Engineer: The site on UPF0235 protein AJ81_00340, from Thermotogaceae, mixes charged side chains, hydrophobic ones and exposed backbone. How does a nanobody cover such a surface without leaving polar groups unpaired?

The target sequence is: MARVRIKVNPGARHESIEVMGDGTIKVGVTAPAVEGKANDAVCELLAKRLSLRKSDVKIVAGKTSKLKQMELPLSLEEIYRRLNRPPESRVVK

The starting nanobody is: QLQLVESGGGLVQAGGSMRLSCAASRNIKGFVLGWHRQAPGKQRELVAKIMFDVISYADSVKGRFTISRDNTKNTVYLQMNSLKVEDTAVYYCAANDPITGRQYWGQGTQVTVSS

This is the structural model for those sequences.
Amino acid sequence: MARVRIKVNPGARHESIEVMGDGTIKVGVTAPAVEGKANDAVCELLAKRLSLRKSDVKIVAGKTSKLKQMELPLSLEEIYRRLNRPPESRVVK
Amino acid sequence: QLQLVESGGGLVQAGGSMRLSCAASRNIKGFVLGWHRQAPGKQRELVAKIMFDVISYADSVKGRFTISRDNTKNTVYLQMNSLKVEDTAVYYCAANDPITGRQYWGQGTQVTVSS
């Protein structure tokens, strides 16, 4: 289990995930900044990107803030490794 | 409380090589480590970062610079090859705790590339 810092950009034109220079994971979602909707979209997007079940991805701090902490069933190293792979680099099954 | 001390800077001819070191006062495993630079009259820019074994570079230095670290020595390196005059800058070592958001900077080391 590891905790990571997430910075959420709600109401974005496109979904996105970017690892910032300080290691913060910036997540853009199209869902609006309405409590619960953006949070659900972030969890769903990260679960998909990290190949986790949605139930394994939990916001543990900052639910009403753009700056959040999430707890994931991966090591910090594995989180960053999976996020460094562009989606197009994976072969379609 | 983390202290970072850069060394290895100086004067070098264009086309030459230089290696920068950044000694940390304690274990840097788990930190996001990076080199930044600031040229005269310009904004500070990220040059290279390393997060465990995940490495990235600014486009302007790809293929010429290599970031590495030695966790047993708590040291981060920047190998700079094929140096250009535009690489002239003060180079800063940075460490970021990705969990707490704390950021630590060194004092900087001057690199001057002459033609």

Analyst: We can compare mutations one at a time against the baseline, the best design so far. All the structures and binding effects here are predicted, not measured. Numbering is sequential along each chain and follows no antibody scheme.

Engineer: What happens on changing the binder's glycine 101 to leucine, in CDR3?

Analyst: Computed binding goes down, so Gly101 stays. Neither the starting design nor this variant has a reliable placement on the target, so contacts cannot explain the drop.

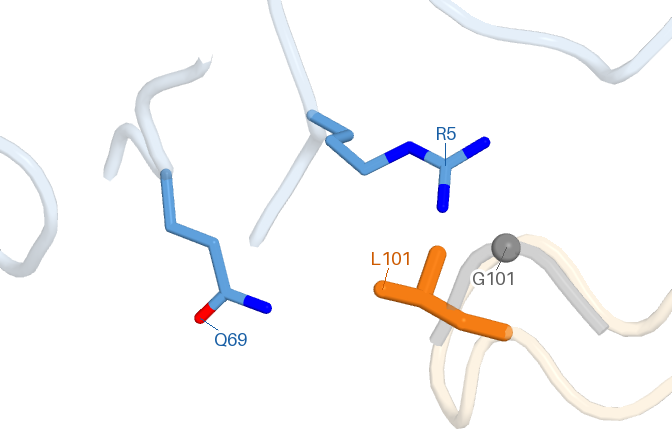
Glycine 101 to leucine, with the old side chain gray, the new one orange, and target Arg5 and Gln69 blue. The close-ups each come from a single predicted structure, whose polar contacts are dashed; the description keeps to bonds found in a majority of the models.

Engineer: And isoleucine 99 to tyrosine, in the same loop?

Analyst: The mutation is predicted to be harmless but brings no gain, and Ile99 remains. The binding geometry is still uncertain.

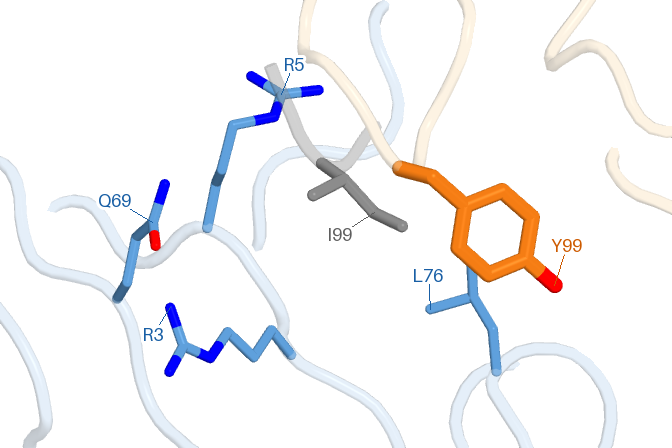
Isoleucine 99 to tyrosine, with target Arg3, Arg5, Gln69 and Leu76.

Engineer: What about phenylalanine 52 to glutamate, in CDR2?

Analyst: The predicted effect is negative, and Phe52 stays. An aromatic ring gives way to a charge, but neither model is dependable enough to show what is lost.

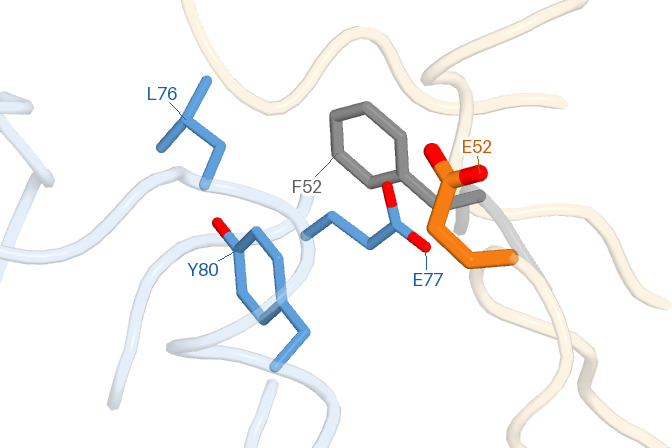
Phenylalanine 52 to glutamate, with target Leu76, Glu77 and Tyr80.

Engineer: How does valine 54 to isoleucine fare, also in CDR2?

Analyst: Computed binding goes up, making this the baseline. The nanobody now has a credible placement, with Ile54 against Tyr80 and Asn84 on a target helix. The extra carbon may improve the fit, though valine offers no reliable contacts for comparison.

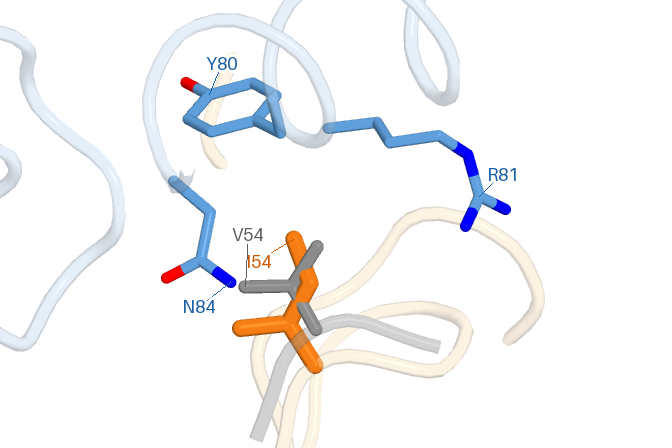
Valine 54 to isoleucine, with target Tyr80, Arg81 and Asn84.

Engineer: What does glycine 30 to aspartate do in CDR1?

Analyst: It is predicted to be helpful and is carried forward. Gly30 only grazes target Leu76, whereas Asp30 rests against it. Leucine cannot pair with a charge, so the benefit may come from added contact surface or a less flexible loop.

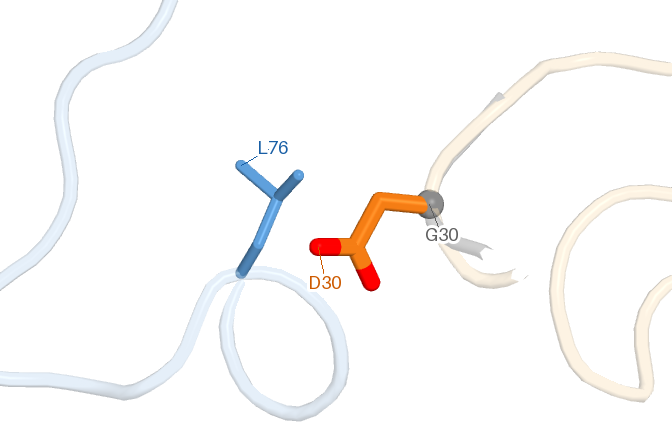
Glycine 30 to aspartate, with target Leu76.

Engineer: Back in CDR3, what about glycine 101 to tyrosine?

Analyst: That variant is a far poorer predicted binder and is dropped. Gly101 brushes target Arg5, while tyrosine leaves the whole placement uncertain. Since leucine also hurts, this position may lack room or need glycine's backbone freedom.

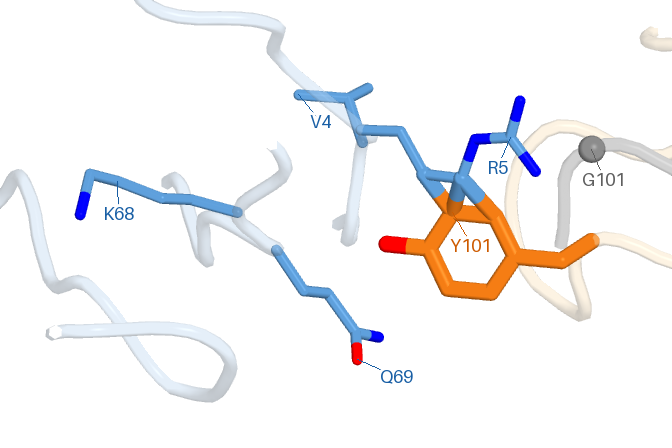
Glycine 101 to tyrosine, with target Val4, Arg5, Lys68 and Gln69.

Engineer: And next door, threonine 100 to serine?

Analyst: Computed binding is about level, so Thr100 stays. Both residues make a backbone hydrogen bond to target Arg5, suggesting that threonine's methyl group matters little.

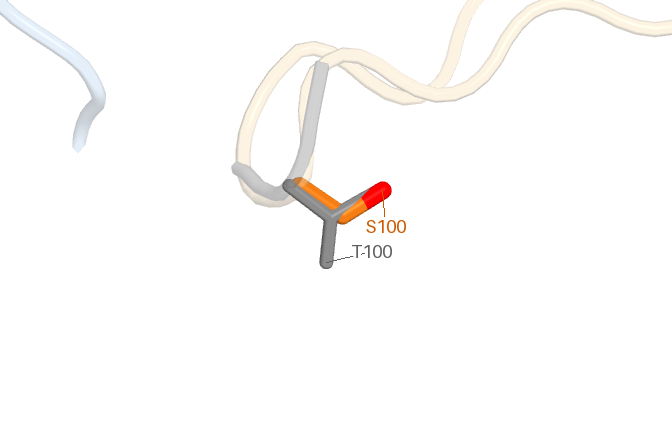
Threonine 100 to serine, with no target residue close enough to be drawn.

Engineer: How does the trial of phenylalanine 52 to histidine go?

Analyst: Computed binding falls sharply, and Phe52 is retained. Its ring lies against target Leu76, Glu77 and Tyr80, while histidine gives no trustworthy placement. Together with the glutamate result, this suggests that the patch needs a hydrophobic partner.

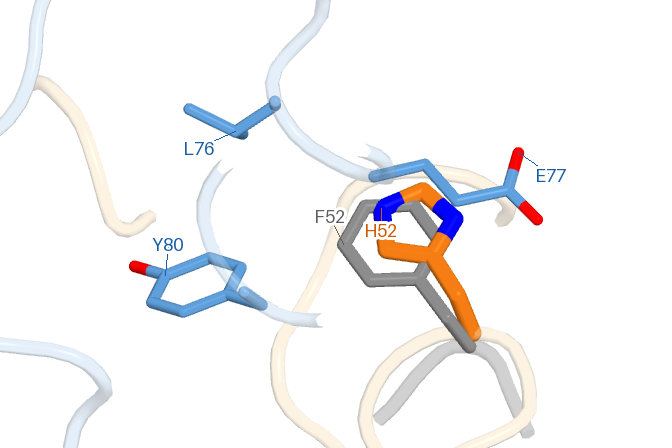
Phenylalanine 52 to histidine, with target Leu76, Glu77 and Tyr80.

Engineer: What about isoleucine 99 to tryptophan?

Analyst: The predicted effect is strongly negative, so the baseline stands. Ile99 makes a backbone hydrogen bond to target Gln69. Trp99 touches target Arg3, Val4 and Gln69 but lacks that bond, and binder Phe52 loses contact with target Tyr80. The bulky ring may shift the nanobody.

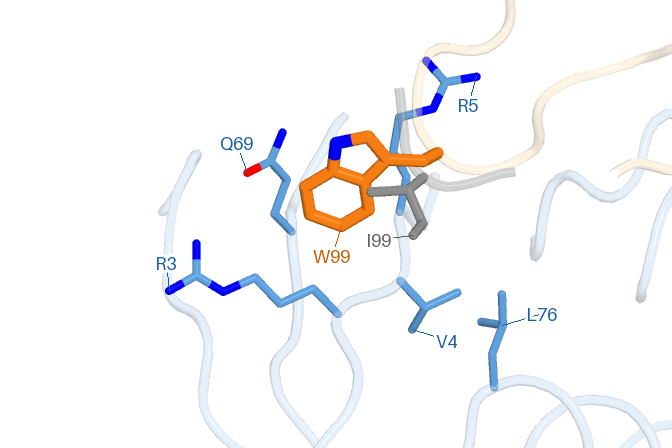
Isoleucine 99 to tryptophan, with target Arg3, Val4 and Gln69.

Engineer: And asparagine 96 to phenylalanine, also in CDR3?

Analyst: This is a better predicted binder and becomes the baseline. Asn96 contacts target Asp22, while Phe96 spreads across Asp22, Gly23 and Thr24, perhaps because a flat ring can lie close over glycine.

Elsewhere, binder Val32 meets target Tyr80, framework Leu46 meets target Gly21, and binder Lys49 hydrogen-bonds to the backbone of target Met20. In exchange, binder Ile54 leaves target Tyr80 and binder Pro98 leaves target Gly23.

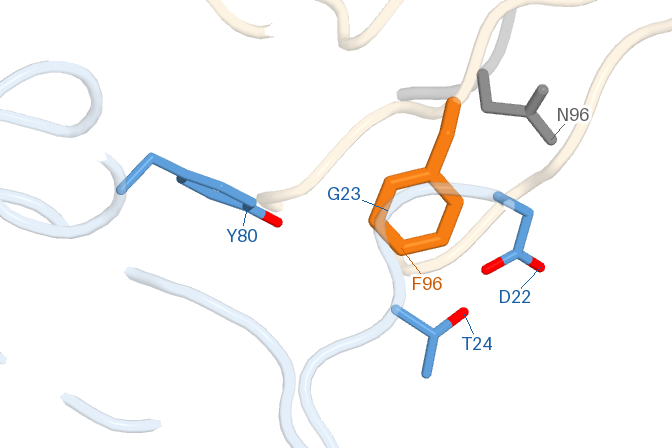
Asparagine 96 to phenylalanine, with target Asp22, Gly23, Thr24 and Tyr80.

Engineer: From there, what does phenylalanine 96 to leucine do?

Analyst: Computed binding goes down steeply, so Phe96 stays. Leucine reaches only target Asp22, and the contacts just gained by binder Val32, Leu46 and Lys49 disappear. Hydrophobicity alone seems insufficient without the ring's size and shape.

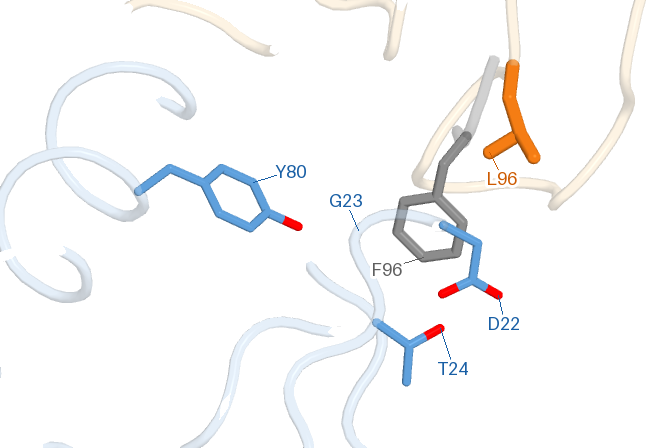
Phenylalanine 96 to leucine, with target Asp22, Gly23 and Thr24.

Engineer: What about proline 98 to glutamate, further along CDR3?

Analyst: The variant is much less likely to bind, by the model, and is set aside. Pro98 rests against target Tyr80, and its backbone hydrogen-bonds to that of target Arg5. With glutamate the placement becomes unreliable, possibly because a flexible, charged side chain replaces a rigid, nonpolar ring.

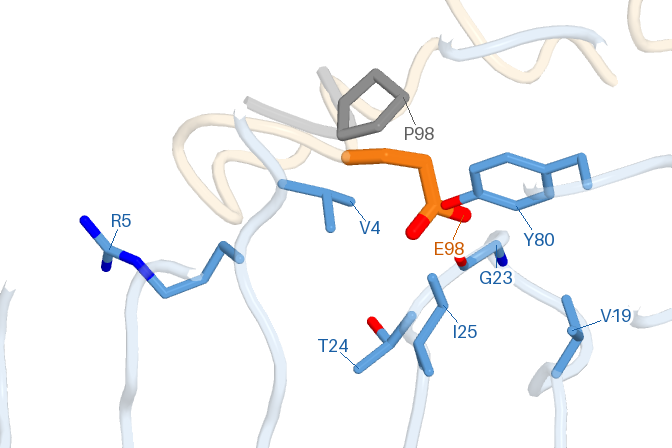
Proline 98 to glutamate, laid onto the earlier design's pose, with target Arg5, Gly23 and Tyr80.

Engineer: And glutamine 103 to aspartate, in the same loop?

Analyst: It is predicted to be harmful and is not kept. Gln103 just skims target Asp22. Aspartate puts another negative charge close to that residue, so repulsion is a likely cause.

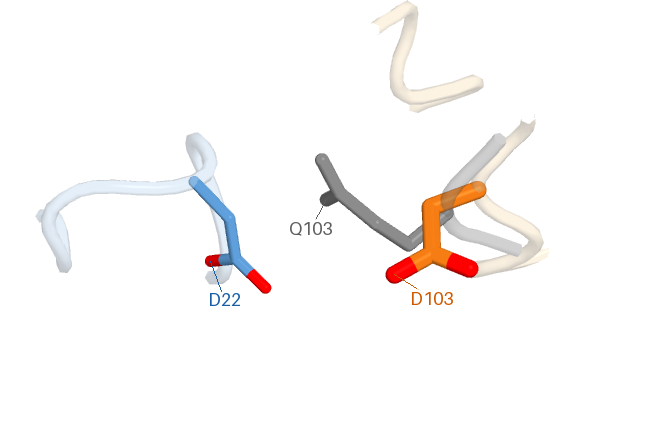
Glutamine 103 to aspartate, with target Asp22.

Engineer: How does proline 98 to leucine fare?

Analyst: It gives a far poorer predicted binder, so Pro98 remains. Leucine contacts target Gly23, Leu76 and Tyr80 but gives up the backbone bond to Arg5. Binder Val32, Leu46 and Lys49 also lose the contacts that came with Phe96. Since charged and hydrophobic replacements both hurt, proline probably holds the loop in shape.

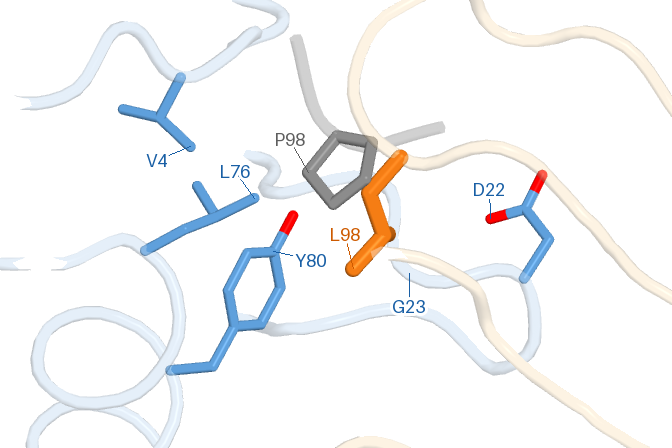
Proline 98 to leucine, with target Gly23, Leu76 and Tyr80.

Engineer: What does isoleucine 99 to tryptophan do with Phe96 in the baseline?

Analyst: Computed binding again drops a long way, and Ile99 stays. The backbone bond to target Gln69 survives this time, but contact moves from target Leu76 to Arg3. Loss of that bond therefore cannot explain both trials; a poor fit for tryptophan's large side chain could.

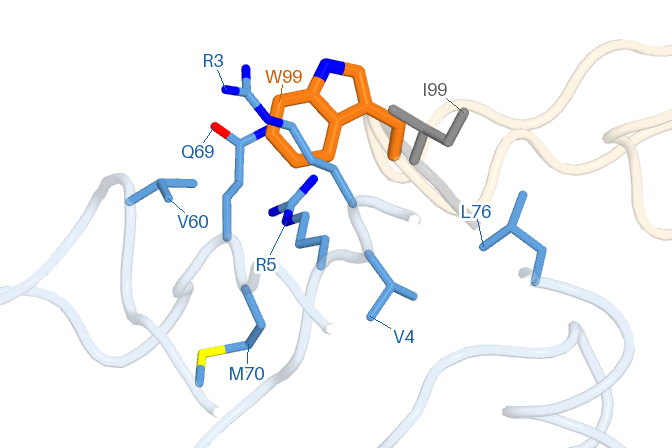
Isoleucine 99 to tryptophan, with target Arg3, Gln69 and Leu76.

Engineer: In CDR1, what about valine 32 to serine?

Analyst: The mutation is predicted to be very harmful and is dropped. Val32 nestles against target Gly23 and Tyr80, whereas serine hydrogen-bonds to the backbone of target Asp22. Binder Pro98 gains contact with target Leu76, but binder Met51 loses target Val19. The new bond apparently cannot repay the lost nonpolar packing.

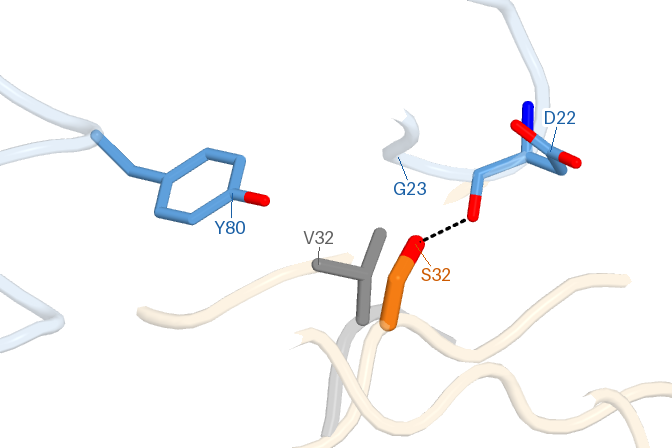
Valine 32 to serine, with target Asp22, Gly23 and Tyr80.

Engineer: And phenylalanine 96 to glutamine?

Analyst: The predicted effect is large and negative, leaving Phe96 in place. Like leucine, glutamine keeps target Asp22, misses Gly23 and Thr24, and forfeits the same contacts of binder Val32, Leu46 and Lys49. That points again to the broad ring.

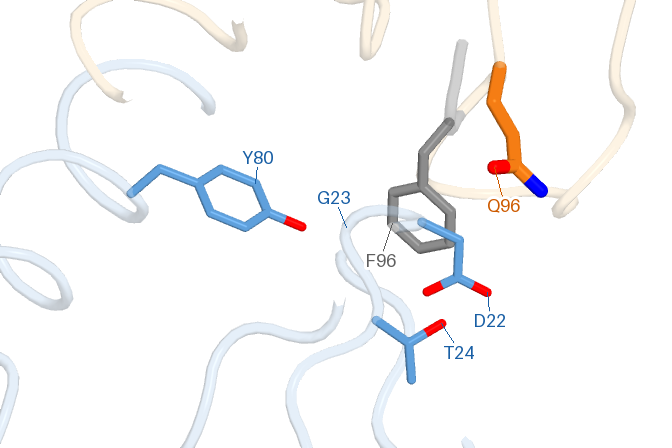
Phenylalanine 96 to glutamine, with target Asp22, Gly23 and Thr24.

Engineer: What does aspartate 53 to lysine do in CDR2?

Analyst: Computed binding goes up, and Lys53 joins the baseline. Asp53 forms a salt bridge with target Arg81 but sits near the like charge of target Glu77. Lysine gives up that bridge, lies along Glu77 and pairs with it, plausibly turning repulsion into attraction.

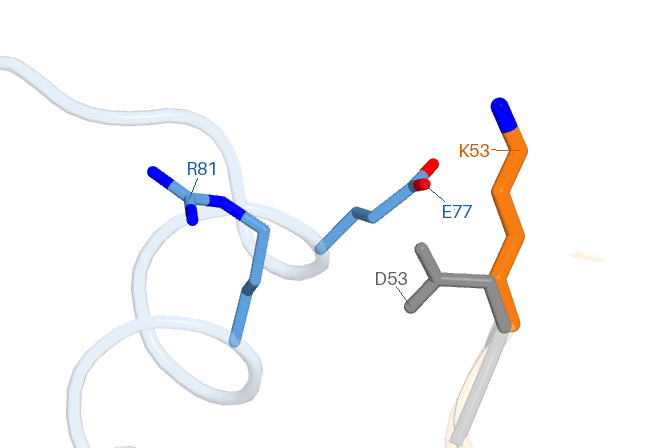
Aspartate 53 to lysine, with target Glu77 and Arg81.

Engineer: Which design ranks best overall?

Analyst: The one combining Asp30, Lys53, Ile54 and Phe96. It is a far better predicted binder than the start, with a confidently modelled interface.

Its sequence is: QLQLVESGGGLVQAGGSMRLSCAASRNIKDFVLGWHRQAPGKQRELVAKIMFKIISYADSVKGRFTISRDNTKNTVYLQMNSLKVEDTAVYYCAAFDPITGRQYWGQGTQVTVSS

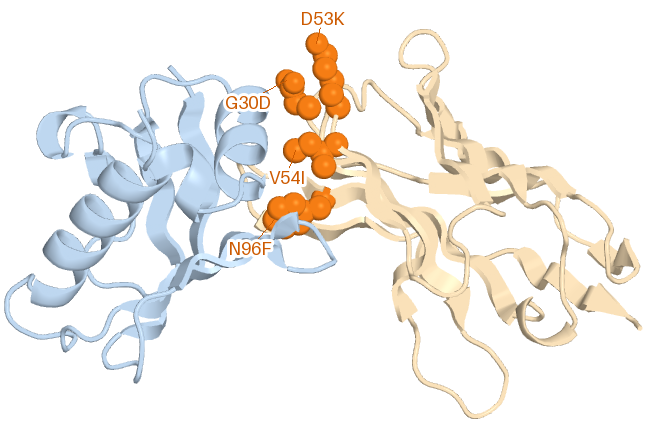
The final complex, with the target pale blue, the binder pale orange, and side chains that differ from the start as orange spheres.

Engineer: So what does this target want from a binder?

Analyst: Along the target helix, the predictions favor a hydrophobic ring at binder position 52, a positive charge at 53 facing target Glu77, isoleucine at 54 beside target Asn84, and aspartate over glycine at 30 against target Leu76.

Around target Gly23, they favor an aromatic ring at binder position 96 and a compact nonpolar side chain at 32, with binder Leu46, Lys49 and Met51 contacting the neighboring stretch. They also favor keeping binder Pro98 and Ile99, whose backbones bond to target Arg5 and Gln69.

In the binder, the predictions argue against bulk at 101, tryptophan at 99, polar replacements at 32 or 52, smaller side chains at 96, and negative charge close to the target's Asp22 or Glu77.